Swapping residues in a nanobody against a DUF2442 protein

The target was a bacterial DUF2442 domain-containing protein: MKYPRINYIEILENYKIFVIFNNGQIKIYSVSNLLNEKPFTAFRDKNLFLNAKKEQNGYGIIWNDEIDISEYEIWKNGKNIINLKNL

The starting nanobody, numbered sequentially along its chain: QVQLVETGGGLVQAGGSLRLSCAASGNVFGAYMMGWFRQAPGKQRELVAAILSNGNLVYADSVKGRFTISRDNTKGSVYLQMNSLKPEDTAVYYCAALRIDENADVTMYWGRGTQVTVSS

Modelled complex:
């Protein structure tokens, strides 16, 4: 089974990320629970966290050579915000 | 409060075009995103096209190159030009506005929807 790829990202307040997937679903993903785990402890530098970029083909979010989060993680653990039917 | 009313749906043959309009009342200029979603029977509602507050446009892969979203800020209206329509585009189309507060909490406002039916 293939997971949807990321179409668009934007960093929000409170360590949250707004994510639109290529299948038209939208999730909010929080990194707050990762801030005590390497390599994500680096996100305490908010300038680093704000410099997120979508991987060119939508397979993740990249901050640098050492820090990325996969589209699978965001799809699995992000909060869906447009679903009118609970599946 | 925000009220959204869609117009422009209808029946069209494959390959045809339709233009959807969304009239907004209330103050929608502060919305983080305005856009169009669609829902076919038995399927999840999905984003079709959006305009974000920073001006960026987002399209679902299935409609890229065929659909164009636009906005008239003076009227508060949002439009969806749909060209090269296919039977798979058949759905109820919803205008929506999304607001995000200072805590990154999200509120969605939905229109009542307009039916688009594309016959083969």
């Amino acid at each position: 089974m293939k997971y949807p790829r990321i179409n668009y990202i934007e960093i929000l307040e409170n360590y949250k990320i707004f994510v639109i997937f290529n299948n038209g679903q939208i999730k909010i993903y929080s990194v707050s629970n990762l801030l005590n785990e390497k390599p994500f402890t680096a996100f305490r530098d908010k300038n680093l966290f704000l410099n997120a970029k979508k991987e060119q083909n939508g397979y993740g979010i990249i901050w640098n050579d050492e820090i990325d989060i996969s589209e699978y993680e965001i799809w699995k653990n992000g909060k869906n915000i447009i679903n009118l039917k609970n599946l | 409060q925000v009220q959204l009313v869609e117009t422009g749906g209808g029946l069209v043959q494959a390959g045809g075009s339709l233009r959807l309009s969304c009239a907004a009342s209330g103050n929608v200029f502060g919305a983080y995103m305005m856009g169009w979603f669609r829902q076919a029977p038995g399927k999840q509602r999905e984003l079709v096209a959006a305009i974000l507050s920073n001006g960026n446009l987002v399209y679902a892969d299935s409609v890229k190159g065929r659909f164009t979203i636009s906005r008239d800020n003076t009227k508060g209206s949002v439009y969806l030009q749909m060209n090269s329509l296919k039977p798979e585009d058949t759905a109820v189309y919803y205008c929506a506005a999304l607001r995000i507060d200072e805590n990154a909490d999200v509120t969605m406002y939905w229109g009542r929807g307009t039916q688009v039916t594309v016959s083969s």

All structures and outcomes here were computed rather than measured, so real binding may differ.

Candidate 1 changed the binder's tyrosine 32 to tryptophan, isoleucine 100 to glutamine and asparagine 103 to glutamine. It ranked far lower than the start. Originally, Tyr32 hydrogen-bonded to target Glu10 and lay against target Leu12 and Phe18, Ile100 also covered Leu12, and Asn103 made backbone hydrogen bonds with target Asn14 and Lys16. The variant could not be placed reliably, so its contacts offered no explanation. The start remained the working design.

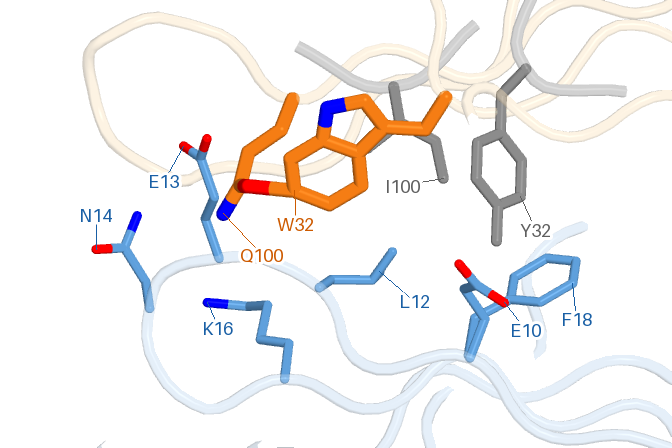
Tyrosine 32 to tryptophan and isoleucine 100 to glutamine, with old side chains gray, new ones orange and target residues, including Glu10, Leu12 and Phe18, blue. In every panel, a dashed line is a polar contact in that particular model; the text goes by what most predictions agree on, which may be fewer bonds.

Candidate 2 swapped asparagine 54 to glutamine, valine 58 to serine, asparagine 103 to valine and alanine 104 to isoleucine. It was expected to be a much weaker binder. Asn54 had hydrogen-bonded to target Tyr8, Val58 had rested on target Tyr8 and Ile20, and Ala104 on target Leu12 and Lys16. No dependable binding arrangement emerged, leaving the cause unresolved.

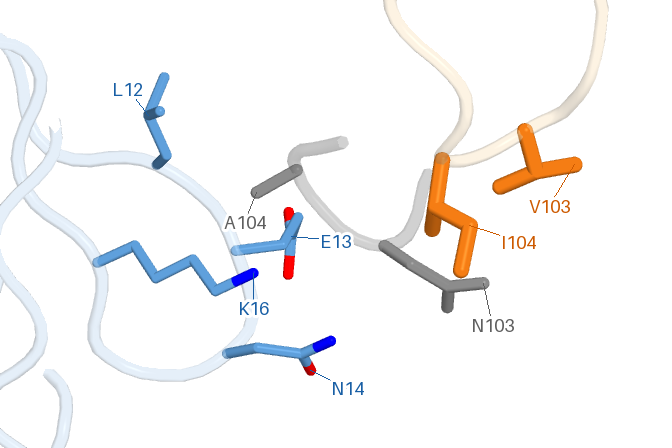
Alanine 104 to isoleucine and asparagine 103 to valine, overlaid on the earlier pose beside target Leu12, Asn14 and Lys16.

Candidate 3 combined tyrosine 32 to lysine, alanine 104 to arginine and methionine 108 to serine. Predicted binding was essentially unchanged, and the swaps were not kept. In CDR1, Lys32 formed a salt bridge with target Glu10, while Arg104 in CDR3 only grazed the target and Ser108 made no lasting contact. The binder also shifted, losing the backbone hydrogen bond between its Arg45 and target Gln25. Gains and losses may have cancelled.

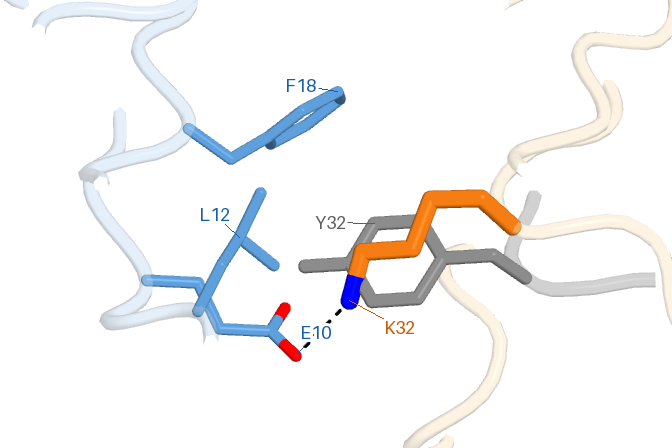
Tyrosine 32 to lysine, with target Glu10, Leu12 and Phe18.

Candidate 4 changed tyrosine 32 to arginine, methionine 33 to leucine and leucine 52 to methionine. The modelled interface improved, and this became the working design. Arg32 replaced the hydrogen bond to target Glu10 with a salt bridge, and Met52 in CDR2 reached target Phe18 as well as Tyr8. Charge pairing and a flexible nonpolar chain against the aromatic rings plausibly outweighed two losses: Leu33 only brushed target Ile26, where methionine had rested, and binder Asp105 lost its salt bridge to target Lys16.

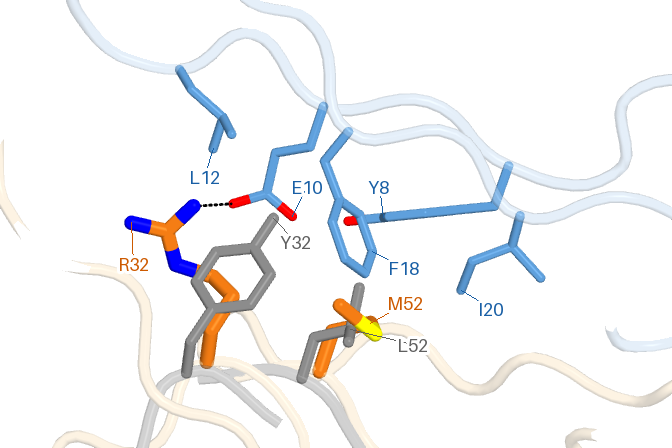
Tyrosine 32 to arginine and leucine 52 to methionine, with target Tyr8, Glu10 and Phe18.

Candidate 5 carried arginine 32 to leucine, asparagine 54 to leucine, tyrosine 59 to leucine and leucine 98 to proline. These swaps were predicted to impair binding severely. No trustworthy placement was found, so any explanation rested on chemistry. Leucine could not reproduce Arg32's salt bridge to target Glu10, and proline may have distorted CDR3 where Leu98 had met target Phe18.

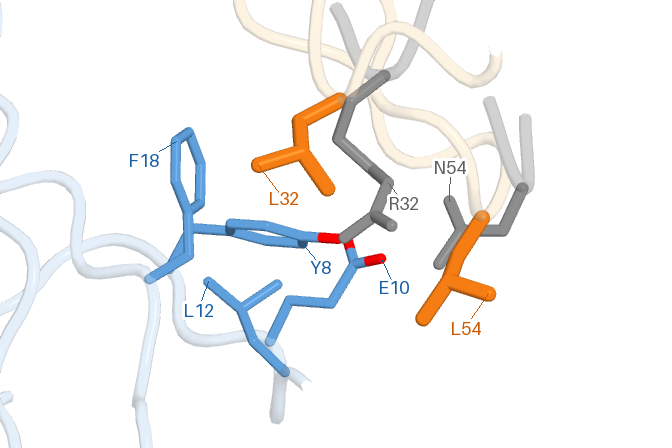
Arginine 32 to leucine and asparagine 54 to leucine, with target Tyr8 and Glu10.

With valine 58 to phenylalanine, isoleucine 100 to proline and glutamate 102 to isoleucine, candidate 6 ranked far below the working design. Phe58 kept target Ile20 but left Tyr8, and Pro100 gave up target Leu12 and Phe18. The binder moved, breaking the backbone hydrogen bonds from its framework residues Arg45 and Leu47 to target Gln25 and Gly24. Either the bulky ring or the proline could have forced that move.

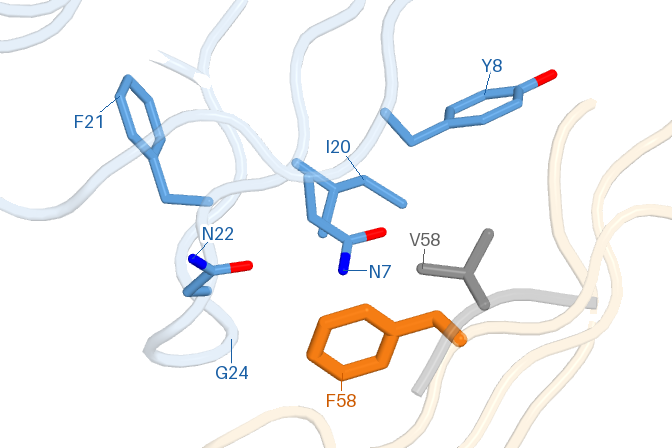
Valine 58 to phenylalanine, with target Asn7, Tyr8, Ile20 and Gly24.

Candidate 7 swapped valine 28 to isoleucine, methionine 34 to isoleucine and asparagine 56 to arginine. The set was expected to enhance affinity and was carried forward. Positions 28 and 34 had no stable target contact before or after. Arg56 lay against target Tyr8, as asparagine had, and binder Met52 additionally reached target Ile20. Arginine's flat, charged tip suits an aromatic ring, although the isoleucines might equally have helped by adjusting the binder's own packing.

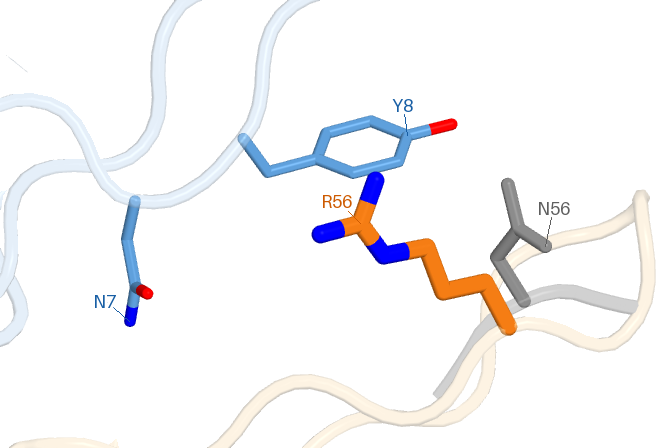
Asparagine 56 to arginine, with target Asn7 and Tyr8.

Candidate 8 changed serine 53 to arginine, aspartate 105 to glycine and valine 106 to proline. It was expected to be a weaker binder. Positions 53 and 105 did not engage the target in either form. Pro106 kept valine's contact with target Ile81 but lost Ile28, and binder Ala104 came away from target Leu12 and Lys16. Adjacent glycine and proline probably reshaped this stretch of CDR3.

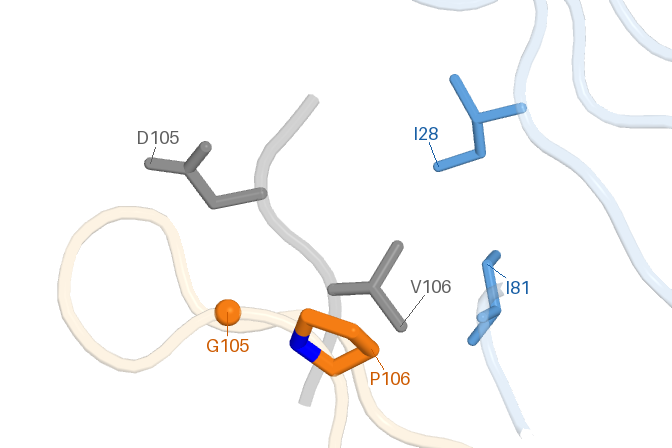
Valine 106 to proline and aspartate 105 to glycine, with target Ile28 and Ile81.

In candidate 9, the swaps were leucine 33 to lysine, leucine 98 to tryptophan and alanine 104 to phenylalanine. The modelled interface deteriorated. Trp98 stayed on target Phe18, and Phe104 lay along target Leu12, Glu13 and Asn14 but left Lys16. Lys33 gained a salt bridge to target Glu10 while binder Arg32 lost its own, so the new charge apparently just displaced an existing pairing. Binder Asn54 also lost its hydrogen bond to target Tyr8.

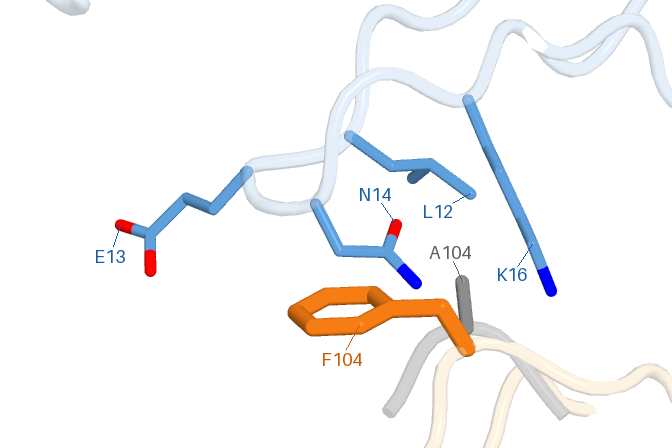
Alanine 104 to phenylalanine, with target Leu12, Glu13, Asn14 and Lys16.

Candidate 10 combined leucine 33 to isoleucine, isoleucine 100 to leucine and alanine 104 to asparagine. This was expected to reduce affinity sharply. Ile33 gained firmer contact with target Phe18, but Leu100 lost that ring and only skimmed target Leu12, while Asn104 traded target Leu12 and Lys16 for Glu13. Uncovering the hydrophobic Leu12 from both CDR3 positions was a likely cost, however mild the swaps looked.

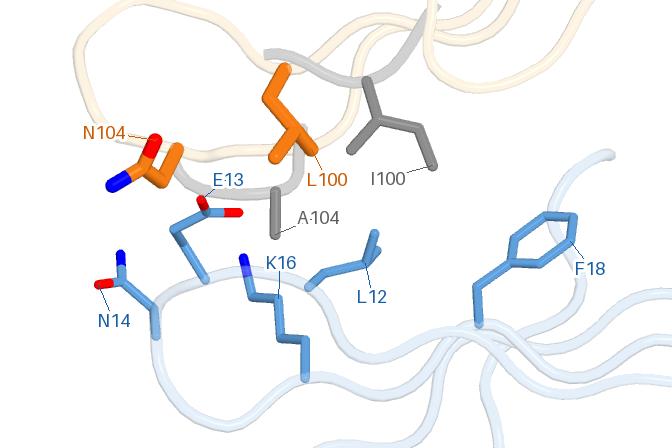
Alanine 104 to asparagine and isoleucine 100 to leucine, with target Leu12, Glu13, Lys16 and Phe18.

Candidate 11 changed leucine 98 to tyrosine, glutamate 102 to aspartate and methionine 108 to phenylalanine. It ranked lower. Tyr98 added a hydrogen bond to target Glu10, and Phe108 settled against target Ile81. However, binder Ala104 lost target Leu12, and binder Val106 lost target Ile28. The larger rings may have made their contacts at the expense of the loop between them.

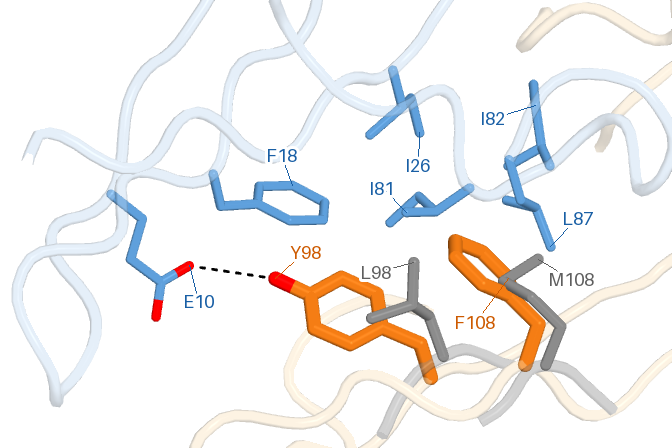
Methionine 108 to phenylalanine and leucine 98 to tyrosine, with target Glu10, Phe18 and Ile81.

Candidate 12 carried serine 53 to arginine, arginine 99 to aspartate, alanine 104 to valine and methionine 108 to serine. It was expected to be a stronger binder and became the working design. Val104 kept alanine's contacts with target Leu12 and Lys16 and added Glu13 and Ile28, suggesting that a small branched side chain fitted well. Binder Arg45 gained a backbone hydrogen bond with target Asn83, though binder Leu98 and Val106 lost target Phe18 and Ile28, respectively. The other new residues made no persistent target contact but could have contributed indirectly.

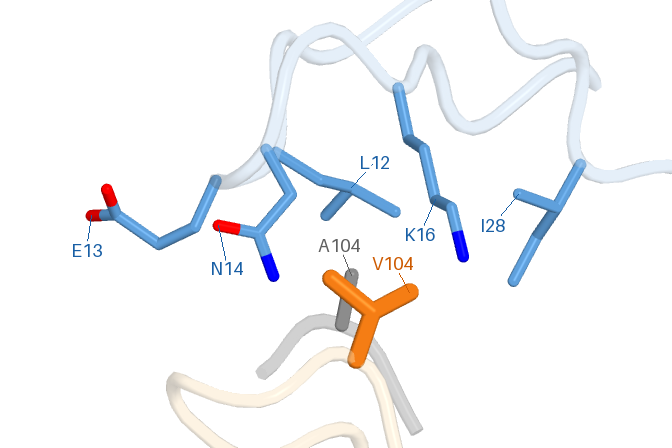
Alanine 104 to valine, with target Leu12, Glu13, Lys16 and Ile28.

Candidate 13 swapped arginine 32 to leucine, methionine 52 to isoleucine and arginine 56 to tyrosine. Together they were predicted to impair binding. Leu32 touched target Phe18 but could not pair with Glu10, which binder Arg53 took over. Tyr56 remained on target Tyr8, as did Ile52, but the latter fell short of target Phe18 and Ile20. The replacement salt bridge seemingly did not make up for these losses.

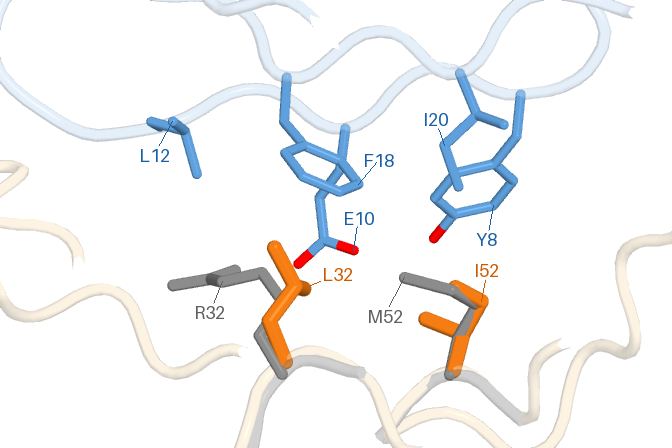
Methionine 52 to isoleucine and arginine 32 to leucine, with target Tyr8, Glu10, Phe18 and Ile20.

Candidate 14 combined valine 58 to histidine, tyrosine 59 to threonine and isoleucine 100 to phenylalanine. The modelled interface deteriorated greatly. Phe100 extended its reach to target Ile28 and Ile81, but the CDR2 side loosened. His58 and binder Asn54 and Arg56 all lost their interactions with target Tyr8, while Thr59 and binder Asp61 lacked the earlier backbone hydrogen bonds to target Asn7 and Asn22. Histidine may have fitted poorly in valine's compact, nonpolar site.

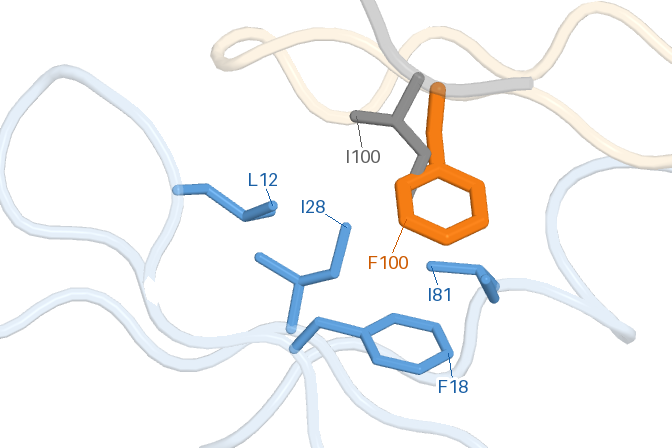
Isoleucine 100 to phenylalanine, with target Leu12, Phe18, Ile28 and Ile81.

Candidate 15 changed arginine 32 to threonine, leucine 33 to isoleucine and isoleucine 100 to proline. A much weaker binder was expected. Thr32 no longer engaged the target, and binder Arg53 again paired with target Glu10. Ile33 met target Phe18, and Pro100 retained target Leu12 and Phe18, yet binder Val104 lost target Leu12, Glu13 and Lys16. Proline's constrained backbone may have redirected the loop beyond it.

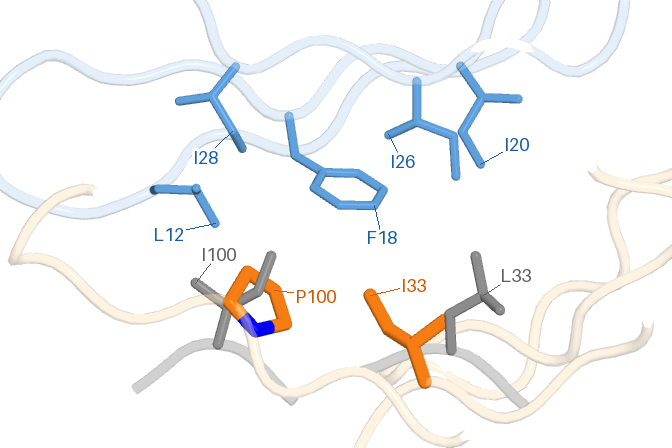
Isoleucine 100 to proline and leucine 33 to isoleucine, with target Leu12, Phe18 and Ile20.

In candidate 16, the swaps were arginine 32 to lysine, arginine 56 to lysine and asparagine 103 to arginine. It ranked about level with the working design, which was retained. Lys32 preserved the salt bridge to target Glu10, Lys56 stayed against target Tyr8, and Arg103 was as peripheral to target Asn14 as asparagine had been. Either long, positive side chain appeared to serve at 32 and 56.

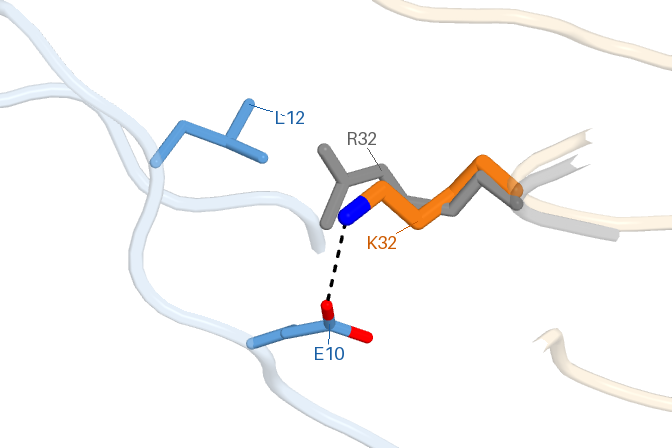
Arginine 32 to lysine, with target Glu10 and Leu12.

Candidate 17 carried arginine 32 to phenylalanine, methionine 52 to phenylalanine, asparagine 54 to serine and glutamate 102 to asparagine. These were expected to reduce affinity greatly. Phe32 lay against target Glu10, Leu12 and Phe18 without offering the carboxylate a charged partner, a probable penalty. Phe52 kept methionine's contacts but may have crowded binder Val58, which lost target Ile20. The hydrogen bonds from binder positions 54 and 45 to target Tyr8 and Asn83 also disappeared.

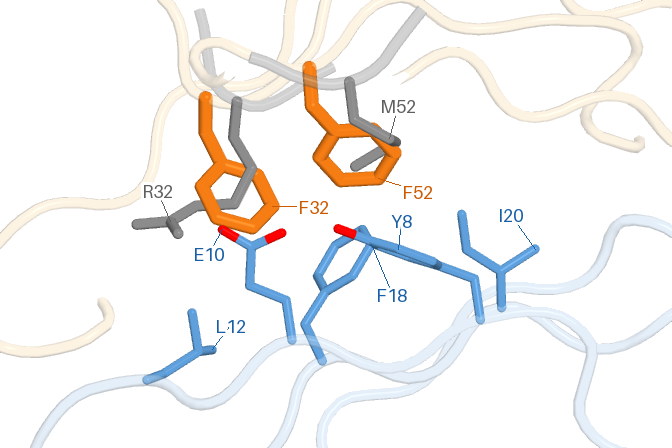
Methionine 52 to phenylalanine and arginine 32 to phenylalanine, with target Tyr8, Glu10, Phe18 and Ile20.

Candidate 18 swapped arginine 32 to lysine, asparagine 54 to leucine and tyrosine 59 to serine. Predicted affinity stayed about the same, and the working design stood. Lys32 kept the salt bridge to target Glu10, and Ser59 kept the backbone hydrogen bond to target Asn7. Leu54 lost the hydrogen bond to target Tyr8, suggesting that this bond was dispensable here.

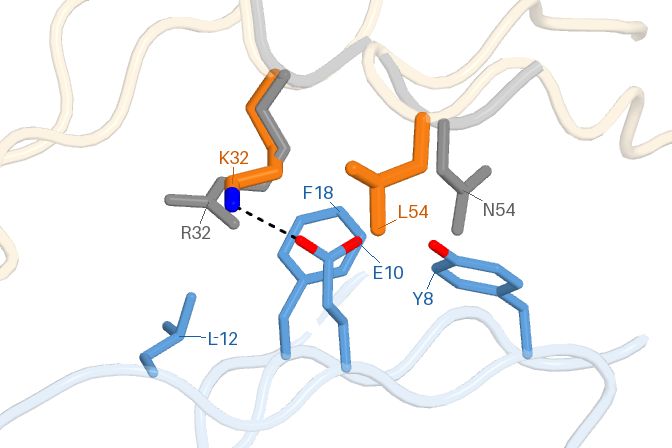
Arginine 32 to lysine and asparagine 54 to leucine, with target Tyr8, Glu10 and Phe18.

The best design overall was candidate 12, which included the swaps from candidates 4 and 7. It ranked far higher than the start, and its interface was predicted with confidence.

Its sequence was: QVQLVETGGGLVQAGGSLRLSCAASGNIFGARLIGWFRQAPGKQRELVAAIMRNGRLVYADSVKGRFTISRDNTKGSVYLQMNSLKPEDTAVYYCAALDIDENVDVTSYWGRGTQVTVSS

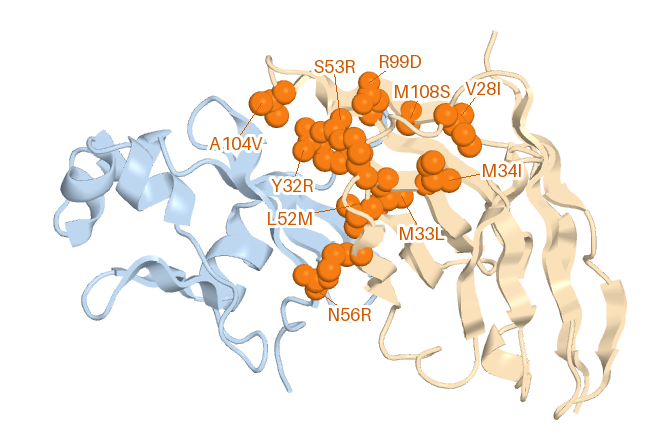
The whole final complex, with the target pale blue, the binder pale orange and side chains that differ from the start as orange spheres.

The predictions favored a long, positive side chain at binder position 32, arginine or lysine, paired with target Glu10. They also favored nonpolar cover over the target's strands: flexible Met52 across target Tyr8, Phe18 and Ile20, compact Val58 on Tyr8 and Ile20, Ile100 on target Leu12 and Phe18, and small Val104 among target Leu12, Lys16 and Ile28. Arginine or lysine suited binder position 56, beside target Tyr8. Around this core, binder Arg45, Leu47, Tyr59 and Asp61 made backbone hydrogen bonds with the target, while binder Phe37 and Trp110 covered target Ile82.

Because swaps always came in groups, these preferences remained inferences. The predictions disfavored sets that removed the positive charge at binder position 32, replaced Val58 or Ile100, put large rings at 98 or 104, or introduced proline into CDR3. Added contacts seldom paid off in the models when they pulled the binder away from target Tyr8 or Leu12.